The target was an AP complex mu/sigma subunit domain-containing protein from Pentapetalae.

Target sequence: MLQCIFLLADNGAVILEKQLTGHRVDRSICDWFWDHVISQGDSFKSMPVIASPTHYIFQIVRAGITFLACTQVEMPPLMGIEFLCRVADILADYLGELNEDLIKDNFVIVYEVFHVLCQALFQLLFFSNLF

Starting minibinder sequence: NREARFIRVLREGKDLSPRKLFELKAFVDKKAGGRPLSDADKVAISREFMRLNGYEGVADFNISNPLELLVVFVFETFHQKVKAFLN

Predicted starting complex, target first:
Amino acid sequence: MLQCIFLLADNGAVILEKQLTGHRVDRSICDWFWDHVISQGDSFKSMPVIASPTHYIFQIVRAGITFLACTQVEMPPLMGIEFLCRVADILADYLGELNEDLIKDNFVIVYEVFHVLCQALFQLLFFSNLF
Amino acid sequence: NREARFIRVLREGKDLSPRKLFELKAFVDKKAGGRPLSDADKVAISREFMRLNGYEGVADFNISNPLELLVVFVFETFHQKVKAFLN
């Protein structure tokens, strides 16, 4: 189960955050991510799943925007990555392109995309117990 | 307005996903005839369902894990509804 989503600018600043559960994830995880991923070179930038001291972090980059999804429970890595890819694709389709200004100017849509896709993913996890 | 209409489309897509998953499960269960299926069998039967129901984007994915295929299926059904609105 995903706990939160962060969108980071190309300098690591948090553009938006959405807490998805009652278990708040502090923004300091974004600083940890940026310091440890960026400082360790480009090969770590391509790693889709990163283990921090407190959470597993799924990450993708699209048009210079970094999408982070954080969880404390084990889940198939491709599930988190596909979620982020679809979020990015749907936002790009709606906005015409993906950049920091458009994200900020349309935050209501961005949050709703996070919310409904996260709910769809949760419903799928519940369904998969029956499959 | 465009924003409100898009939010409605997103919520309709979310409500559609469980119905499509139920249809898929029914198809797979019918093919299984009460017998356990391997992961490869589940993937193959699920791909057949998706091709028969017009989910061409999902059918082209090279996925061997049934759960991963379900994730792609759910998000593709959702995304197709979004694309229809934006066109």

Every structure and outcome described here was predicted by computation, not measured in an assay.

K42Y with V71T gave a better predicted binder than the starting design. In binder helix 4, Thr71 stayed against target Met79 and Glu82 but gave up valine's contact with Leu124. In helix 2, Tyr42 lay against target Phe131, as the lysine had. Binder Glu68 gained a hydrogen bond to the backbone of target Leu78. A small polar residue may suit the border between a methionine and a glutamate, although neither edit was tested alone. This mutant became the parent.

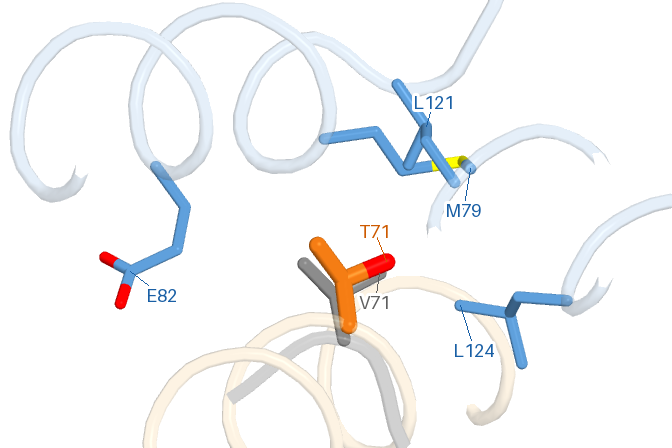
V71T beside target Met79, Glu82, Leu121 and Leu124, with the old side chain in gray, the new one in orange and target residues in blue. Only one of the repeated predictions is pictured each time, with dashes for its possible hydrogen bonds; the discussion ignores those that don't recur across predictions.

Carrying L10F and V74M, the binder formed a predicted interaction far weaker than the parent's. Phe10, in helix 1, left target Glu112 and reached Ile90 and Leu117, while Met74, in helix 4, added target Ala120 to an existing contact with Leu124. Binder Tyr42 lost target Phe131. The larger side chains touched more of the hydrophobic surface but may have disturbed the fit, and the parent was kept.

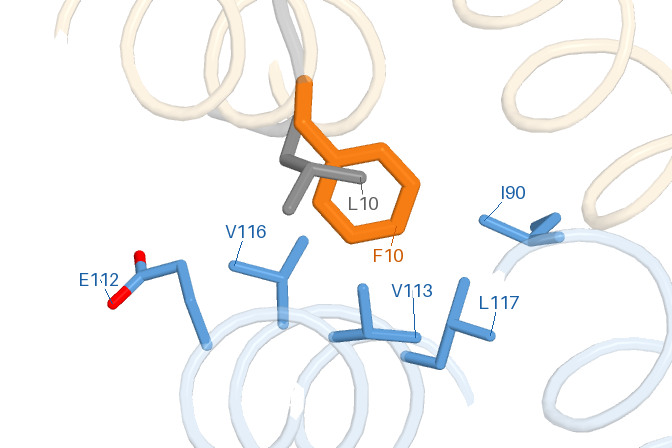
L10F among target Ile90, Glu112, Val113, Val116 and Leu117.

In the model, I63W, T71R and F75E appeared to leave the binder far worse at binding the target. In the parent, loop residue Ile63 touched target Leu78, and binder Phe75 sat among target Glu82, Phe83, Arg86, Leu117 and Leu121. The mutant could not be placed reliably. Burying glutamate in that largely hydrophobic pocket was probably costly, though the bulkier Trp63 and Arg71 could also have contributed.

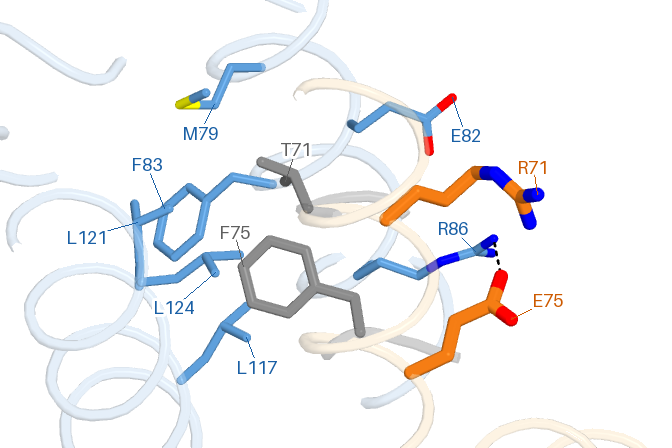
F75E and T71R near target Met79, Glu82, Phe83 and Arg86.

The modelled interface after R2L, E68L and T71H was plausibly far less stable than the parent's, and its geometry was uncertain. Binder Arg2 and Glu68 had formed hydrogen bonds to the target backbone at Tyr94 and Leu78, respectively. Leucine side chains cannot make such bonds, and histidine may have crowded threonine's place against target Met79.

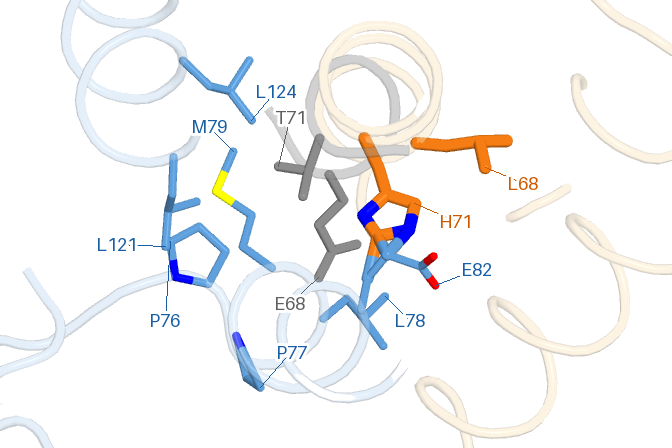
T71H and E68L near target Pro76, Leu78, Met79 and Glu82.

The predicted effect of E3F and K25F on binding was strongly negative. Toward opposite ends of the parent's helix 1, Glu3 had touched target Ile109, and Lys25 had lain along target Phe127 and Phe131. Those hydrophobic partners might seem to invite aromatic rings, but no dependable arrangement emerged for the mutant, leaving the loss unexplained.

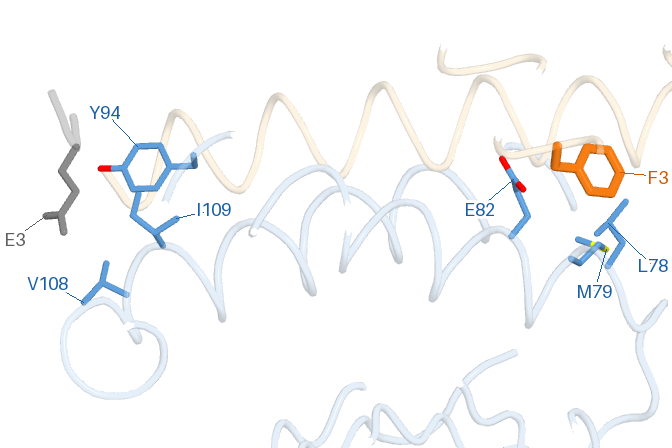
E3F, laid onto the parent's pose, near target Tyr94, Val108 and Ile109.

F6N with R11Y gave a far worse predicted binder, with no reliable placement on the target. In helix 1, Phe6 had rested against target Tyr94 and Ile109, and Arg11 had formed a salt bridge with target Glu112. The edits removed both the ring and the charge. Small, polar asparagine was probably a poor cover for that hydrophobic patch, though its effect was not isolated.

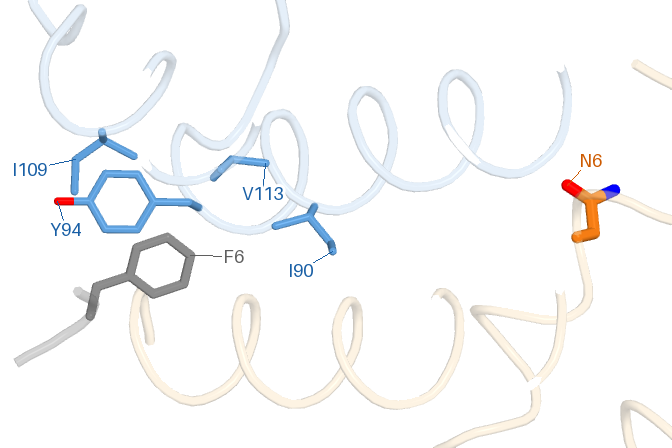
F6N, laid onto the parent's pose, with target Ile90, Tyr94, Ile109 and Val113.

With F6W and E68L, the computed interaction was much weaker than the parent's, and the new contacts could not be established. Tryptophan may have been too large for the space beside target Tyr94 and Ile109. Leucine again removed the binder glutamate that bonded to the backbone of target Leu78, so either edit could have been responsible.

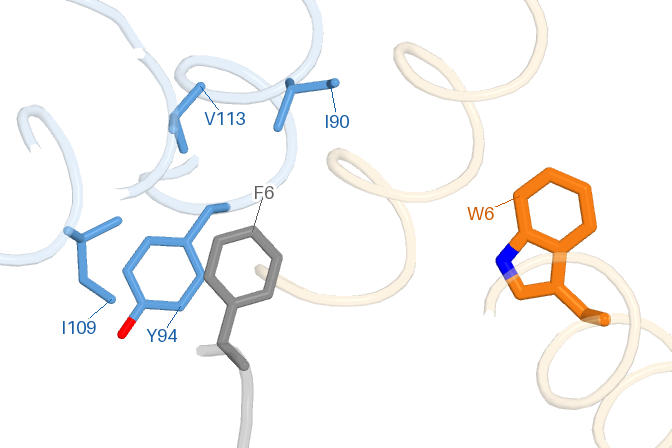
F6W, laid onto the parent's pose, with target Ile90, Tyr94, Ile109 and Val113.

In the model, P18N and T71L appeared to leave binding no better or worse. Binder Asn18, in helix 1, settled against target Gln123, which proline had only grazed, and Leu71 regained target Leu124. However, binder Ile63 lost target Leu78, and binder Leu67 and Glu68 lost target Pro76. The gains and losses may have cancelled, and the parent was retained.

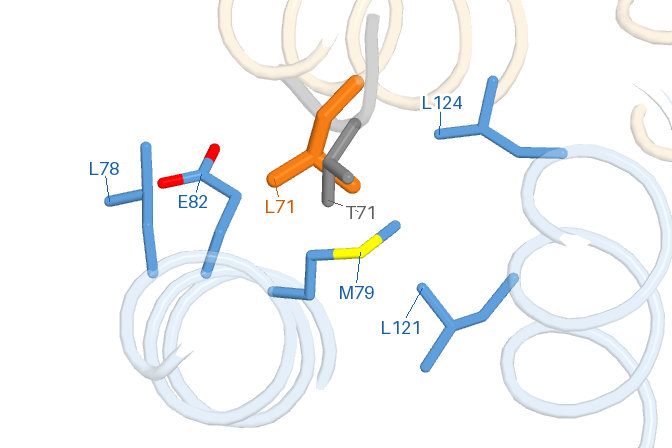
T71L beside target Leu78, Met79, Glu82, Leu121 and Leu124.

After E3Q, N65R and F78Y, the predicted interface was plausibly less stable. Each new residue kept its predecessor's target partners: Ile109 for Gln3, a glancing contact with Pro76 for loop residue Arg65, and Val116, Leu117 and Ala120 for Tyr78 in helix 4. Binder Lys14 lost target Val116 and Gln119. A hydroxyl on a nonpolar patch may have been unfavorable, but the contacts did not single out a cause.

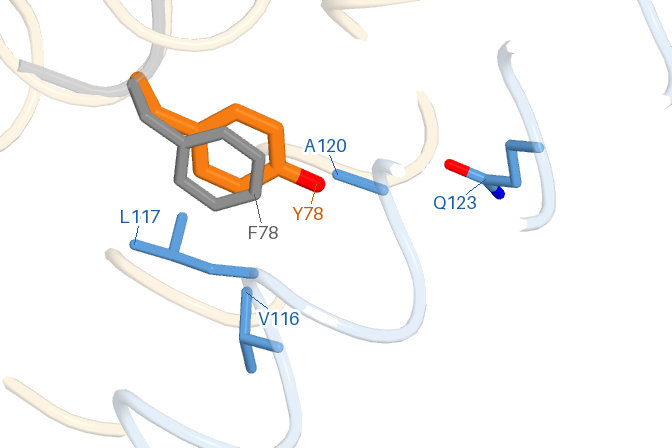
F78Y with target Val116, Leu117, Ala120 and Gln123.

The effect of P18L, Y42K and F75L on predicted binding was positive. Binder Leu18 rested on target Gln123, which also gained a hydrogen bond with the backbone of binder Lys14. The restored Lys42 stayed against target Phe131 and added a hydrogen bond to its backbone. Leu75 occupied the former phenylalanine pocket, though without reaching target Leu121 in this structure, suggesting that a smaller hydrophobic residue sufficed. All three edits were carried forward and shared the credit.

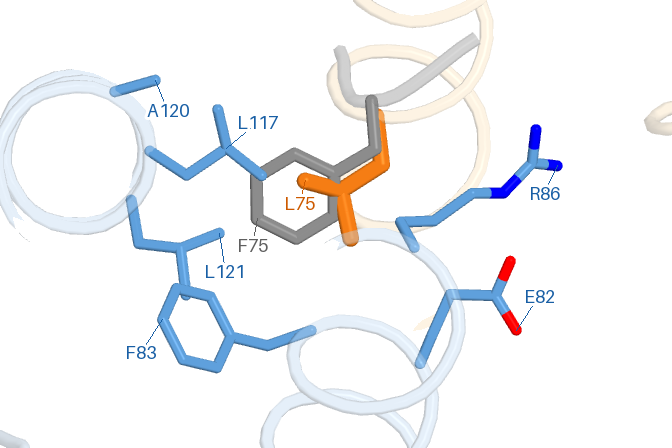
F75L among target Glu82, Phe83, Arg86, Leu117 and Leu121.

L18M, F22M and K83R brought no real change in predicted binding relative to the new parent. In helix 1, Leu18 had contacted target Gln123, and Phe22 had covered target Phe127 and Leu130, whereas the methionines only brushed this region. In helix 4, Lys83 had grazed target Asp93, while Arg83 approached the like-charged target Arg86. These apparent drawbacks cost little, but the edits were not kept.

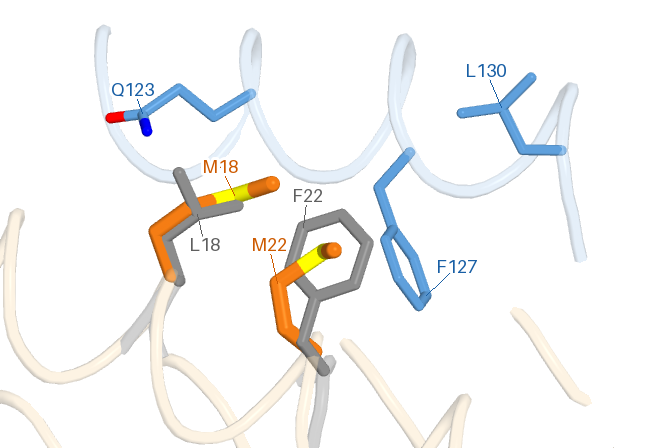
F22M and L18M beside target Gln123, Phe127 and Leu130.

Carrying R11Y, F22Y and K30E, the binder formed a predicted interaction that roughly matched the parent's. Tyr11 replaced the salt bridge to target Glu112 with a hydrogen bond and leaned on target Val116. Tyr22 kept target Phe127 but not Leu130, and binder position 30 had no lasting contact with either charge. The parent remained, and the tolerance of R11Y pointed toward F6N as the likelier cause of their earlier joint loss.

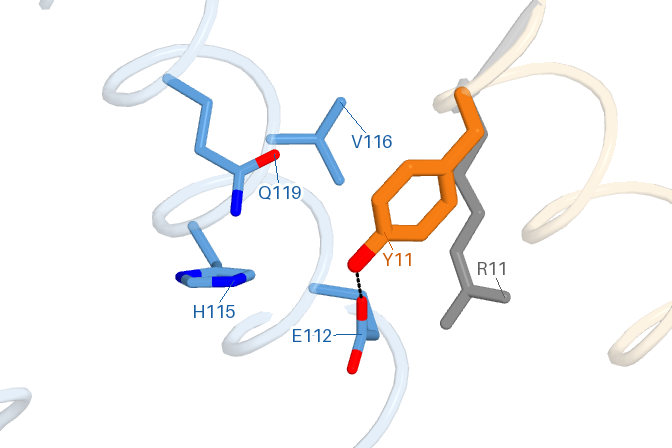
R11Y with target Glu112, His115, Val116 and Gln119.

Modelled together, E3W, R11Y and L18N appeared to leave the binder no better or worse at binding, and were not adopted. Trp3 kept the contact with target Ile109, and Asn18 that with target Gln123. Here Tyr11 touched target Val116 without bonding to Glu112, further suggesting that the salt bridge was dispensable. The hydrogen bond between binder His79 and target Asp93 also disappeared without an evident net penalty.

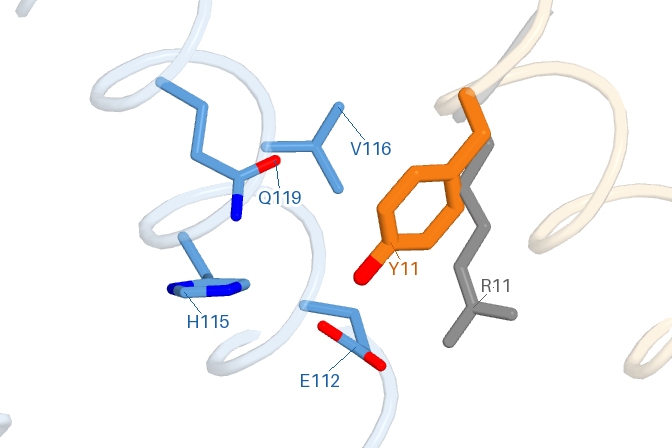
R11Y in this mutant, near target Glu112, His115, Val116 and Gln119.

The computed interface after R2S and S17N was plausibly less stable. Ser2 lost both arginine's packing against target Tyr94 and its hydrogen bond to that backbone. Further along helix 1, Asn17 lost serine's marginal contacts with target Ala120 and Gln123, and binder Lys14 loosened its hold on the same residues. Serine was probably too short to stand in for Arg2, though S17N may also have mattered.

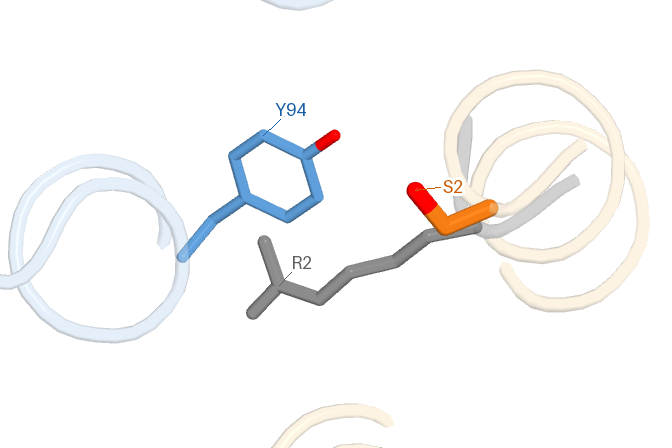
R2S beside target Tyr94.

F61R with F78I had a positive effect on predicted binding. Loop residue Phe61 had made no consistent contact, whereas Arg61 formed a salt bridge with target Glu82, despite lying near the positive target Arg86. Ile78 kept target Leu117 but released Val116 and Ala120, and binder Phe6 gained target Ile90. The new charge pair, a closer fit around the smaller isoleucine, or both could explain the gain. This mutant became the parent.

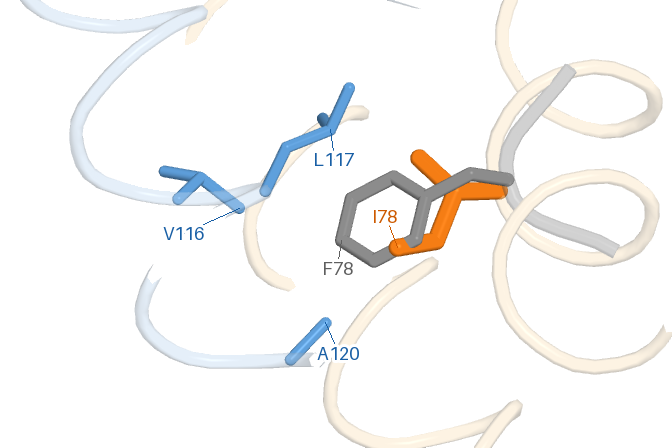
F78I with target Val116, Leu117 and Ala120.

L10Q with F22L produced no appreciable change in predicted binding, so the parent stayed. Gln10 kept target Val113 and Val116 but lost Glu112, and Leu22 kept target Phe127 but lost Leu130. Because glutamine was tolerated while the earlier phenylalanine mutant fared poorly, modest bulk may matter more than strict hydrophobicity at binder position 10.

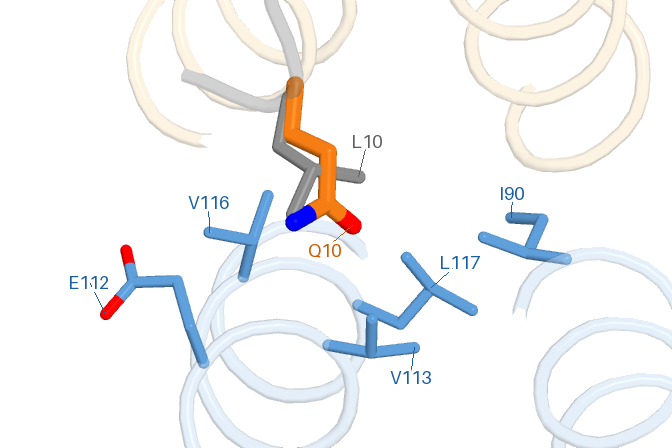
L10Q among target Ile90, Glu112, Val113, Val116 and Leu117.

With V72R and L75H, both in helix 4, the binder's predicted interaction was far weaker than the parent's. Arg72 lost valine's contact with target Glu82 and formed no salt bridge in its place. His75 hydrogen-bonded to that glutamate but withdrew from target Phe83, Leu117 and Leu121, and binder Arg61 lost its salt bridge. The new polar bond apparently could not compensate for these losses.

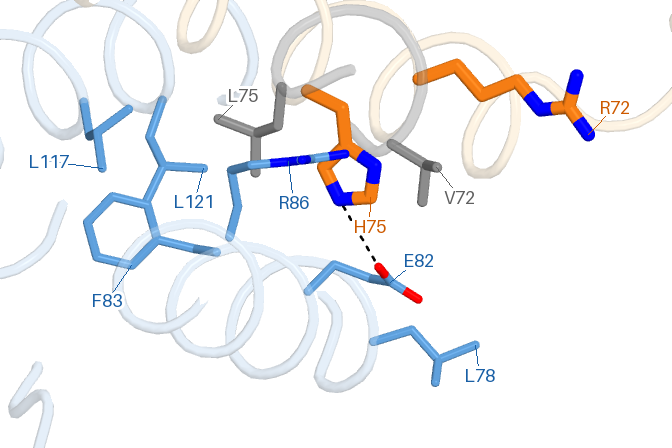
L75H and V72R near target Glu82, Phe83, Arg86, Leu117 and Leu121.

In the model, F6Y, L21F and F22Y appeared to leave binding about where it was, and were not retained. Tyr6 kept target Tyr94 and Ile109 but lost Ile90 and Val113. Further along helix 1, Phe21 met target Leu124 and Phe127 as leucine had, and Tyr22 again touched only Phe127. These sites seemed to accept substitutions that preserved a ring or a hydrophobic face.

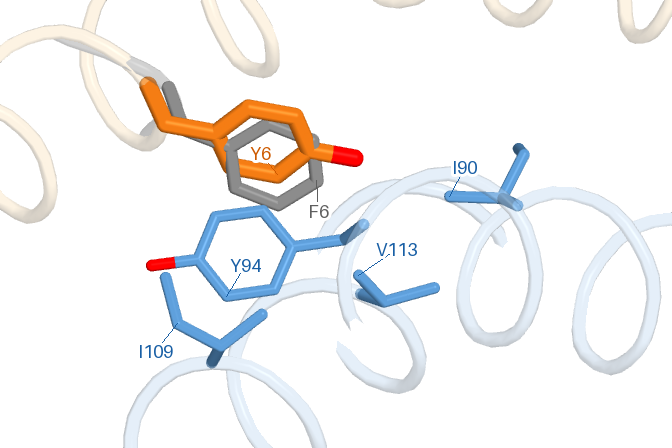
F6Y with target Ile90, Tyr94, Ile109 and Val113.

The best design overall was the parent established by F61R and F78I, which also carried P18L, V71T and F75L. It was predicted to bind far better than the starting design, and its interface was modelled with confidence.

Final sequence: NREARFIRVLREGKDLSLRKLFELKAFVDKKAGGRPLSDADKVAISREFMRLNGYEGVADRNISNPLELLTVFVLETIHQKVKAFLN

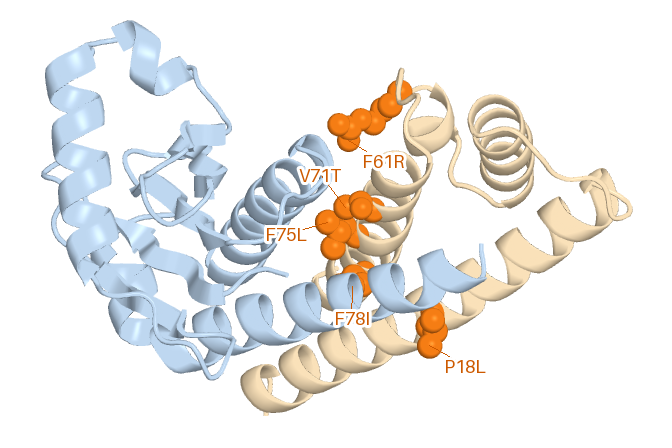
The final complex, with the target in pale blue, the binder in pale orange and side chains that differ from the start as orange spheres.

Although edits were always tested in combination, the predictions favored a hydrophobic core of moderately sized side chains bordered by polar contacts. In binder helix 4, this meant leucine at 75 against target Phe83, Leu117 and Leu121, isoleucine at 78 against target Leu117, and threonine or leucine at 71 against target Met79. In helix 1, it meant phenylalanine or tyrosine at 6 against target Tyr94 and Ile109, and a hydrophobic residue at 21 against target Leu124 and Phe127. Around this core, the favored design placed binder Arg2 on target Tyr94, Lys42 on target Phe131, Arg61 by target Glu82 and Glu68 at the backbone of target Leu78. Binder Glu76 and His79 engaged target Arg86 but were never varied, while binder positions 11, 18 and 22 accepted several chemistries.

The predictions disfavored combinations that put a charged or polar residue at binder position 75, removed Arg2 or Glu68, or placed asparagine or tryptophan at 6. They also went against mutants with phenylalanine at 10, at both 3 and 25, or with arginine or histidine at 71, suggesting that this target rewards a close fit more than added bulk.